Engineer: The site on this plasmid stabilization protein from Hyphomicrobiales is mostly helical, with hydrophobic side chains lying among charged ones. A nanobody has to cover the first kind without stranding the second away from water.

The target is: MPARVLFSGAARNDLNDIFDWIAAHAGPDRAIAYVRRIERQCLDLQSFPERGTRRDDVRPGLRTIGFERRVTIAFTVRDGAVVVLRILYAGRSLDQAFL

The starting nanobody is: DVQLVESGGGLVQAGGSLRLSCAASGFTGDGYFEYWGRQAPGKGREWVSGIWFFLDLYAYASSVKGRFTISRDNAKNTLYLQMNNLKPEDTALYYCVKKEPPDGHIEDFSNDRRYWGQGTQVTVSS

Analyst: Structures and binding changes here are all computed, not measured. Numbering runs sequentially along each chain, without an antibody scheme. Each variant is compared with the parent sequence, the best design up to that point.

Engineer: The binder's E107, in CDR3, only grazes target R40. Does E107I strengthen the predicted hold on the target?

Analyst: No, predicted binding gets weaker, and the variant has no reliable pose. So marginal a contact does little to explain the loss.

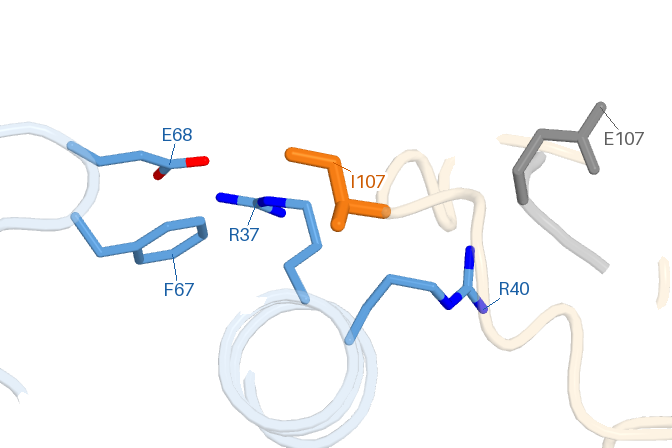
E107I laid onto the parent's pose near target R37, R40, F67 and E68, with the old side chain gray, the new one orange and target residues blue. Only one of the repeated predictions is pictured each time, with dashes for its possible hydrogen bonds; the text follows the consensus of the predictions, so the two can differ.

Engineer: What would you expect from E107L, at that same position near R40?

Analyst: Probably nothing: predicted binding is about level, though this pose is also uncertain. Leucine removes the charge too, so charge alone is unlikely to explain the isoleucine result. The parent sequence stays.

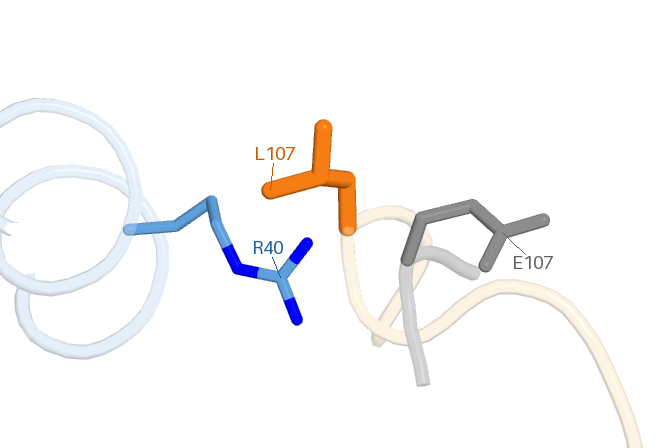
E107L beside target R40.

Engineer: F54 in the binder's CDR2 rests against target F7, E39 and L43. Is predicted binding worse or better with F54T?

Analyst: Much better. T54 hydrogen-bonds to E39, and a small hydroxyl side chain plausibly suits that carboxylate better than a bulky ring. Elsewhere, binder W47 gains packing and a hydrogen bond with target D20, and binder W52 reaches target F19, while a few other packing contacts go. The benefit may therefore include a reseating of the interface. F54T enters the parent sequence.

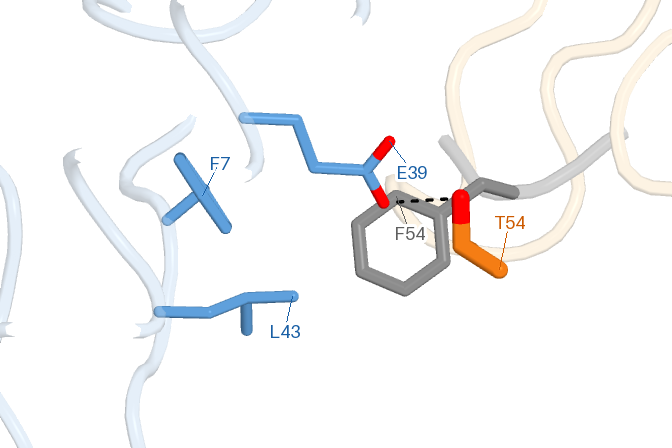
F54T with target F7, E39 and L43.

Engineer: The binder's F33, in CDR1, lies on target F19 and I32, and its F109, in CDR3, on R36. Does F33Y/F109L strengthen binding?

Analyst: No, predicted binding gets far weaker, with no dependable pose. A hydroxyl may fit poorly against that hydrophobic pair, or the ring at 109 may be missed. The two effects cannot be separated.

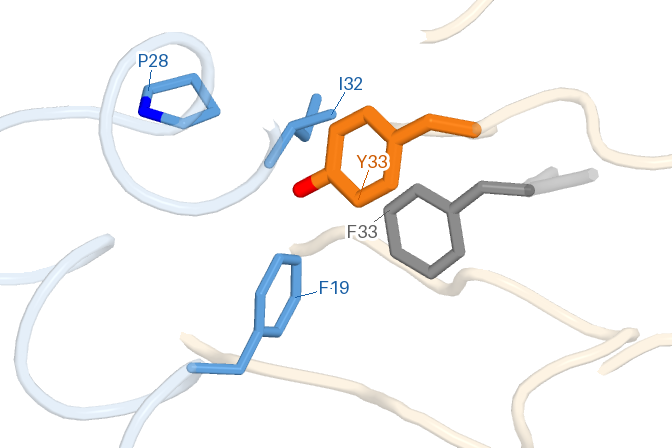
F33Y with target F19, P28 and I32.

Engineer: In CDR3, K99 packs against target I32, and E107 still skims R40. What do you expect of K99I/E107P?

Analyst: It probably strengthens binding. I99 keeps the contact with target I32, P107 makes no lasting contact, and binder W52 leaves F19. Isoleucine may be the more natural partner for a hydrophobic residue, and proline may stiffen the loop, but neither can be credited alone. Both join F54T in the parent sequence.

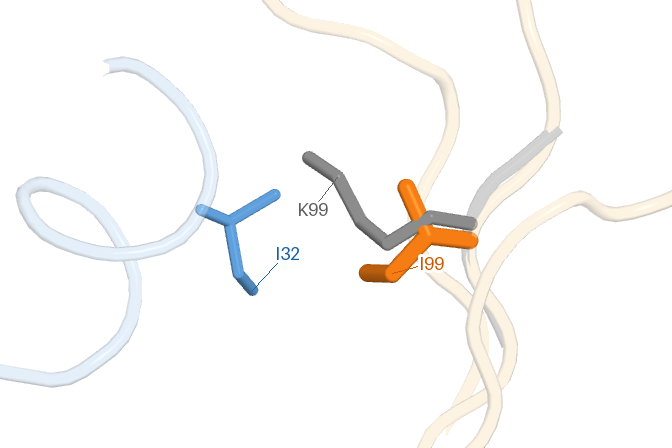
K99I beside target I32.

Engineer: The binder's W52, in CDR2, spans target I32, V35, R36 and E39, and hydrogen-bonds to E39. Worse or better with W52I?

Analyst: Far worse, by prediction. I52 touches only target F19 and I32, and binder I99 loses its contact. Isoleucine apparently cannot replace a broad ring that both covers the helix and donates a hydrogen bond.

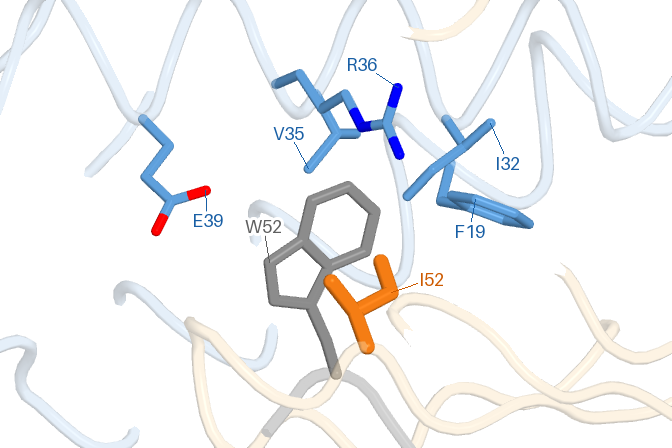
W52I with target F19, I32, V35, R36 and E39.

Engineer: Also in CDR2, L55 sits against target F7, L15 and E39, and L57 against R12 and L15. Does L55V/L57H tighten the hold?

Analyst: No, it is predicted to be much weaker, and the pose is unreliable. Valine is shorter and histidine more polar, so either could spoil the cover over target L15.

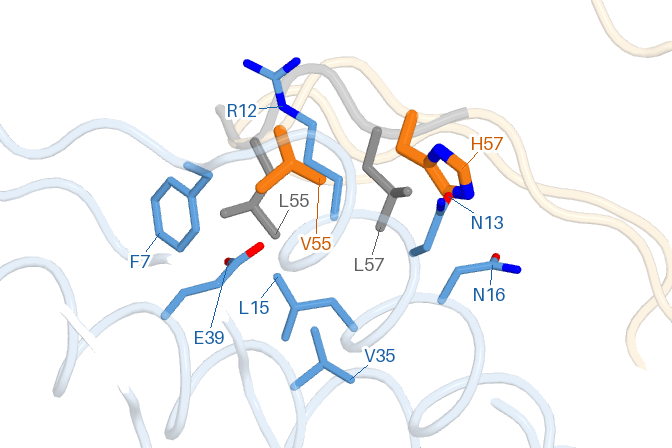
L55V/L57H with target F7, R12, L15, N16 and E39 among the surrounding residues.

Engineer: CDR3's D112 packs against target R36 and forms a salt bridge with it. What should D112E do?

Analyst: Probably weaken binding. E112 keeps the salt bridge but loses the packing. Binder Y32 gains a hydrogen bond to E39, while binder I99 comes off target I32. The extra methylene seems to preserve the charge pair at the expense of fit.

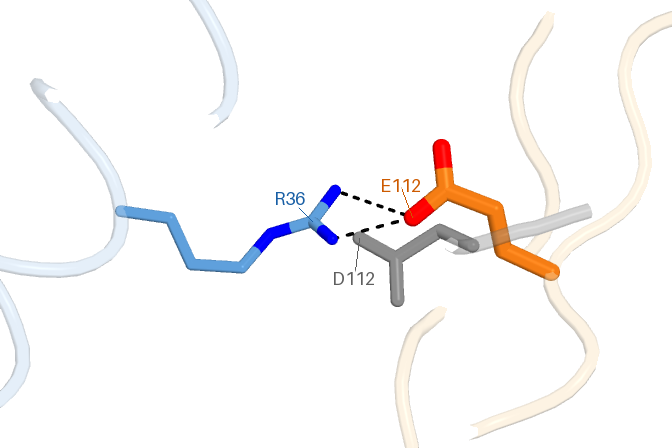
D112E beside target R36.

Engineer: Back to binder W52, lying along target I32, V35, R36 and E39. Is binding worse or better with W52Y?

Analyst: Worse in the prediction, though less so than with isoleucine. Y52 retains V35, R36 and the hydrogen bond to E39, but not target I32. The binder's W47 and T54 lose their hydrogen bonds, while its Y58 and A59 pick up target N16 and F19. A smaller polar ring seems to do only part of tryptophan's job.

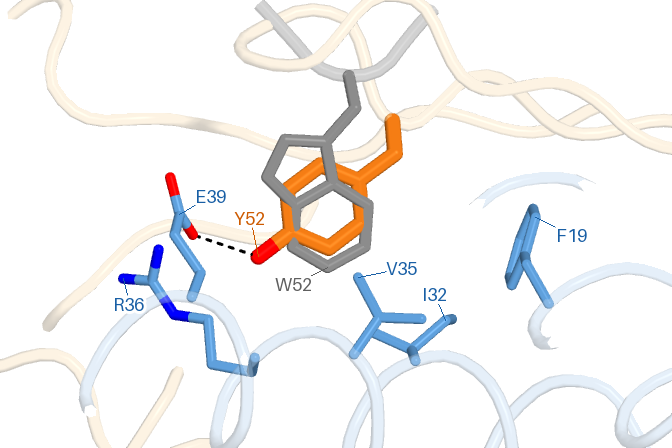
W52Y with target F19, I32, V35, R36 and E39.

Engineer: Binder L55 touches target E39 as well as F7 and L15. Does L55R strengthen binding?

Analyst: No, predicted binding falls sharply, and no trustworthy pose emerges. Arginine could in principle pair with E39, but it would bring a long, charged side chain against two hydrophobic residues, which is probably the larger cost.

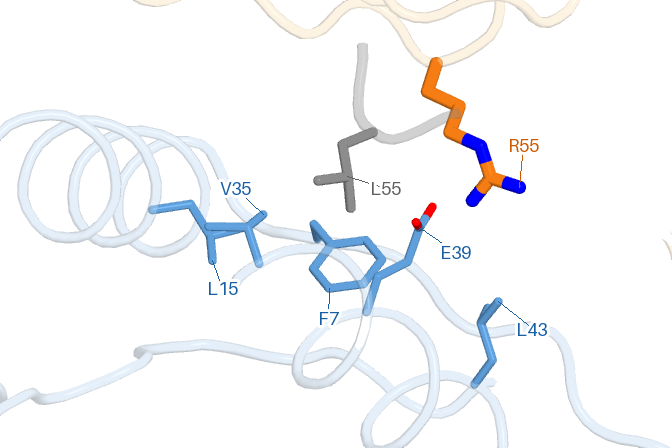
L55R laid onto the parent's pose near target F7, L15, V35, E39 and L43.

Engineer: The binder's Y32, in CDR1, contacts target I32 and R36, and its D112 is paired with R36. What do you expect from Y32I/D112Q?

Analyst: Probably weaker binding. Both new side chains pack against R36, and binder W52 regains F19, but the salt bridge and position 32's contact with target I32 are gone. Either loss could matter.

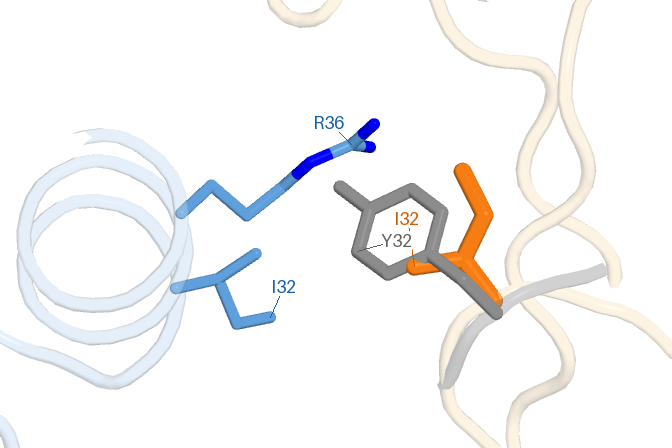
Y32I with target I32 and R36.

Engineer: D56 in CDR2 only brushes target R12. Worse or better with D56I?

Analyst: Much worse, as modelled, with no convincing pose. That slight contact does not explain it. Aspartate may support the turn between the binder's two leucines, or contribute a longer-range attraction to R12.

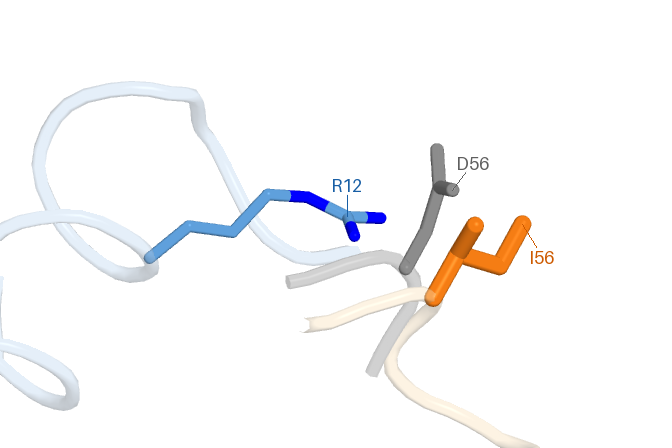
D56I beside target R12.

Engineer: The binder's Y35, at the end of CDR1, lies against target P28 and I32. Does Y35I improve the hold?

Analyst: No, the predicted hold is far weaker and the pose is in doubt. Aromatic rings often stack well on proline, and isoleucine may lack the reach and flat face needed here.

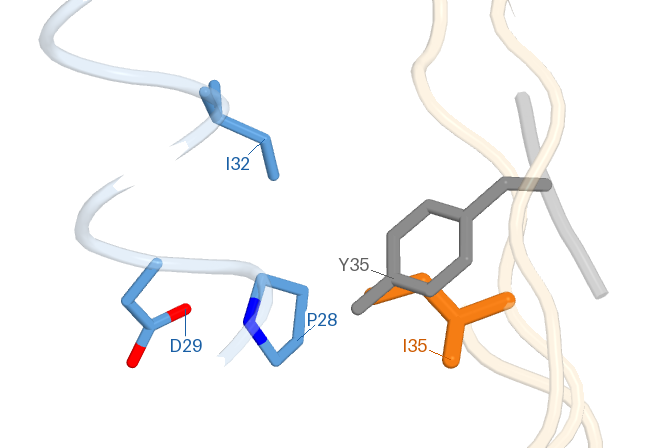
Y35I with target P28, D29 and I32.

Engineer: Take binder L55 again, on target F7, L15 and E39, together with its Y58, which hardly reaches target N16. What would L55Y/Y58N do?

Analyst: Probably weaken binding greatly, and the complex cannot be placed reliably. Tyrosine may be too bulky at 55, though Y58N could contribute. Every variant replacing L55 has fared badly, but only L55R isolates that position.

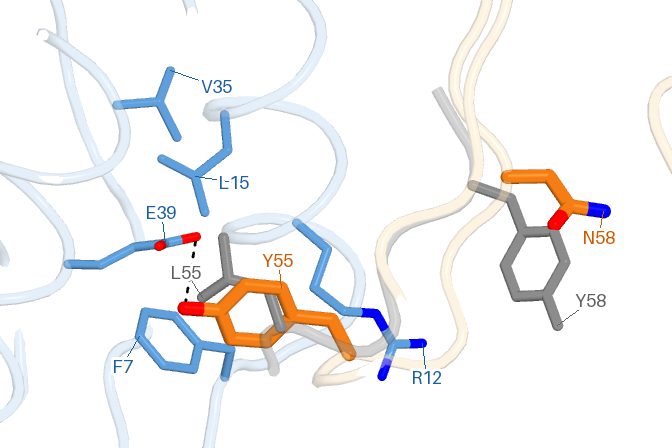
L55Y/Y58N with target F7, R12, L15, V35 and E39.

Engineer: Binder Y32 bridges target I32 and R36. Is binding worse or better with Y32I alone?

Analyst: Worse, by prediction. The new isoleucine keeps only R36. Binder W52 gains F19 and binder F109 gains R36 and R40, without making up the difference. Tyrosine's span appears useful, and this substitution could account for the earlier paired loss, leaving the effect of D112Q unresolved.

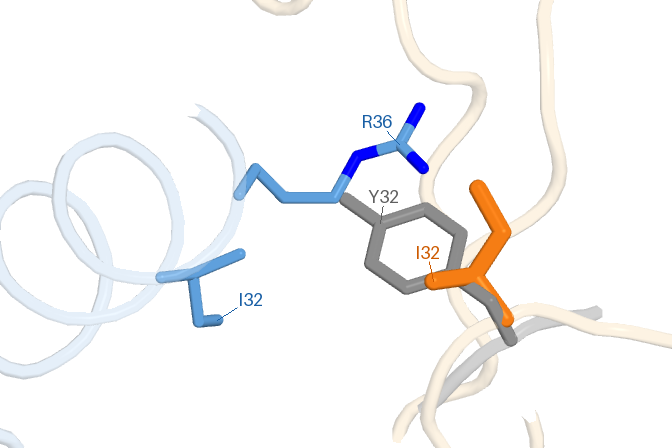
Y32I alone, with target I32 and R36.

Engineer: R114 in CDR3 forms a salt bridge with target D29. Does R114K strengthen binding?

Analyst: No, predicted binding stays roughly where it was. K114 keeps the salt bridge, and binder W52 adds contact with F19. The positive charge seems to matter more than the group carrying it. The parent sequence retains arginine.

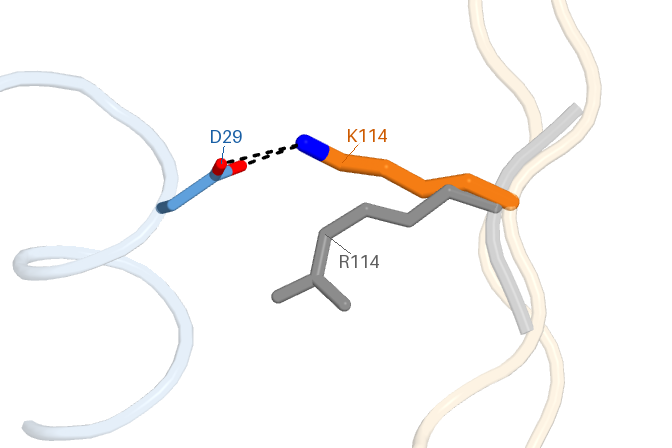
R114K beside target D29.

Engineer: Binder L57 rests on target R12 and L15. What do you expect from L57K?

Analyst: Probably a large drop in binding, with no credible pose. Lysine would put a positive charge beside R12 and cover L15 less well. A preference for a nonpolar side chain here also fits the earlier variant containing histidine.

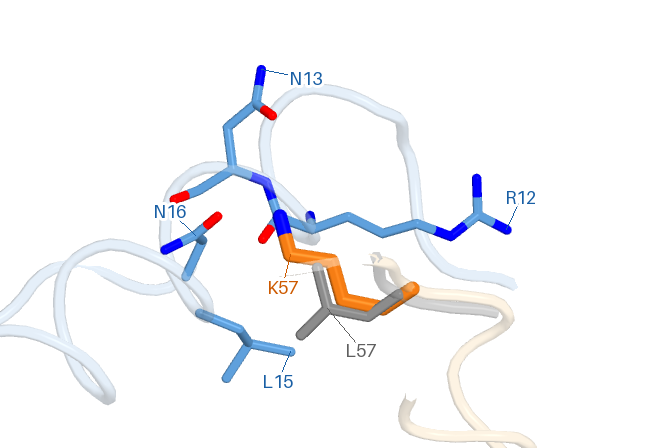
L57K laid onto the parent's pose near target R12, N13, L15 and N16.

Engineer: Which design comes out best overall?

Analyst: The one carrying F54T/K99I/E107P. It is predicted to bind far better than the starting nanobody, and its modelled interface is confident.

Its sequence is: DVQLVESGGGLVQAGGSLRLSCAASGFTGDGYFEYWGRQAPGKGREWVSGIWFTLDLYAYASSVKGRFTISRDNAKNTLYLQMNNLKPEDTALYYCVKIEPPDGHIPDFSNDRRYWGQGTQVTVSS

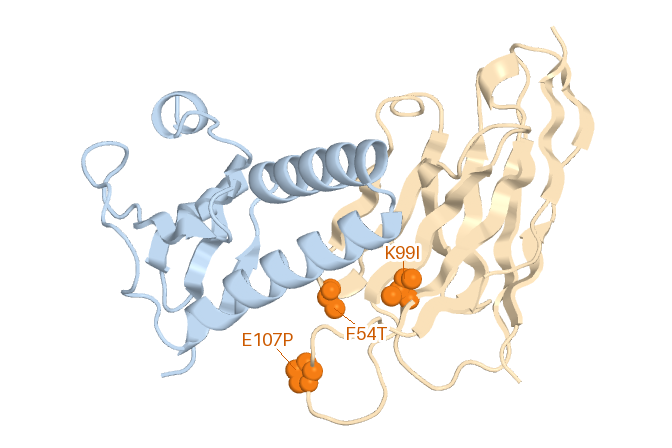
The final complex, with the target pale blue, the binder pale orange and side chains that differ from the start shown as orange spheres.

Engineer: What does this target want from a binder?

Analyst: The predictions favor aromatic cover over the target's F19, P28, I32 and V35, supplied by the binder's Y32, F33, Y35 and W52, with I99 alongside. Tryptophan is preferred at 52, where it also hydrogen-bonds to target E39. They favor leucines at binder positions 55 and 57, over target F7 and L15.

Around that core, they favor well-fitted polar partners: a small hydroxyl at 54 for target E39, aspartate at 112 for target R36, and arginine or lysine at 114 for target D29. The binder's framework W47, Y60 and S62 add hydrogen bonds to target D20 and N16, although no variant tests them.

The predictions argue against shrinking the aromatics at 32, 35 or 52, putting positive charge at 55 or 57, and lengthening the acid at 112. They also favor keeping binder D56, despite how little of the target it touches.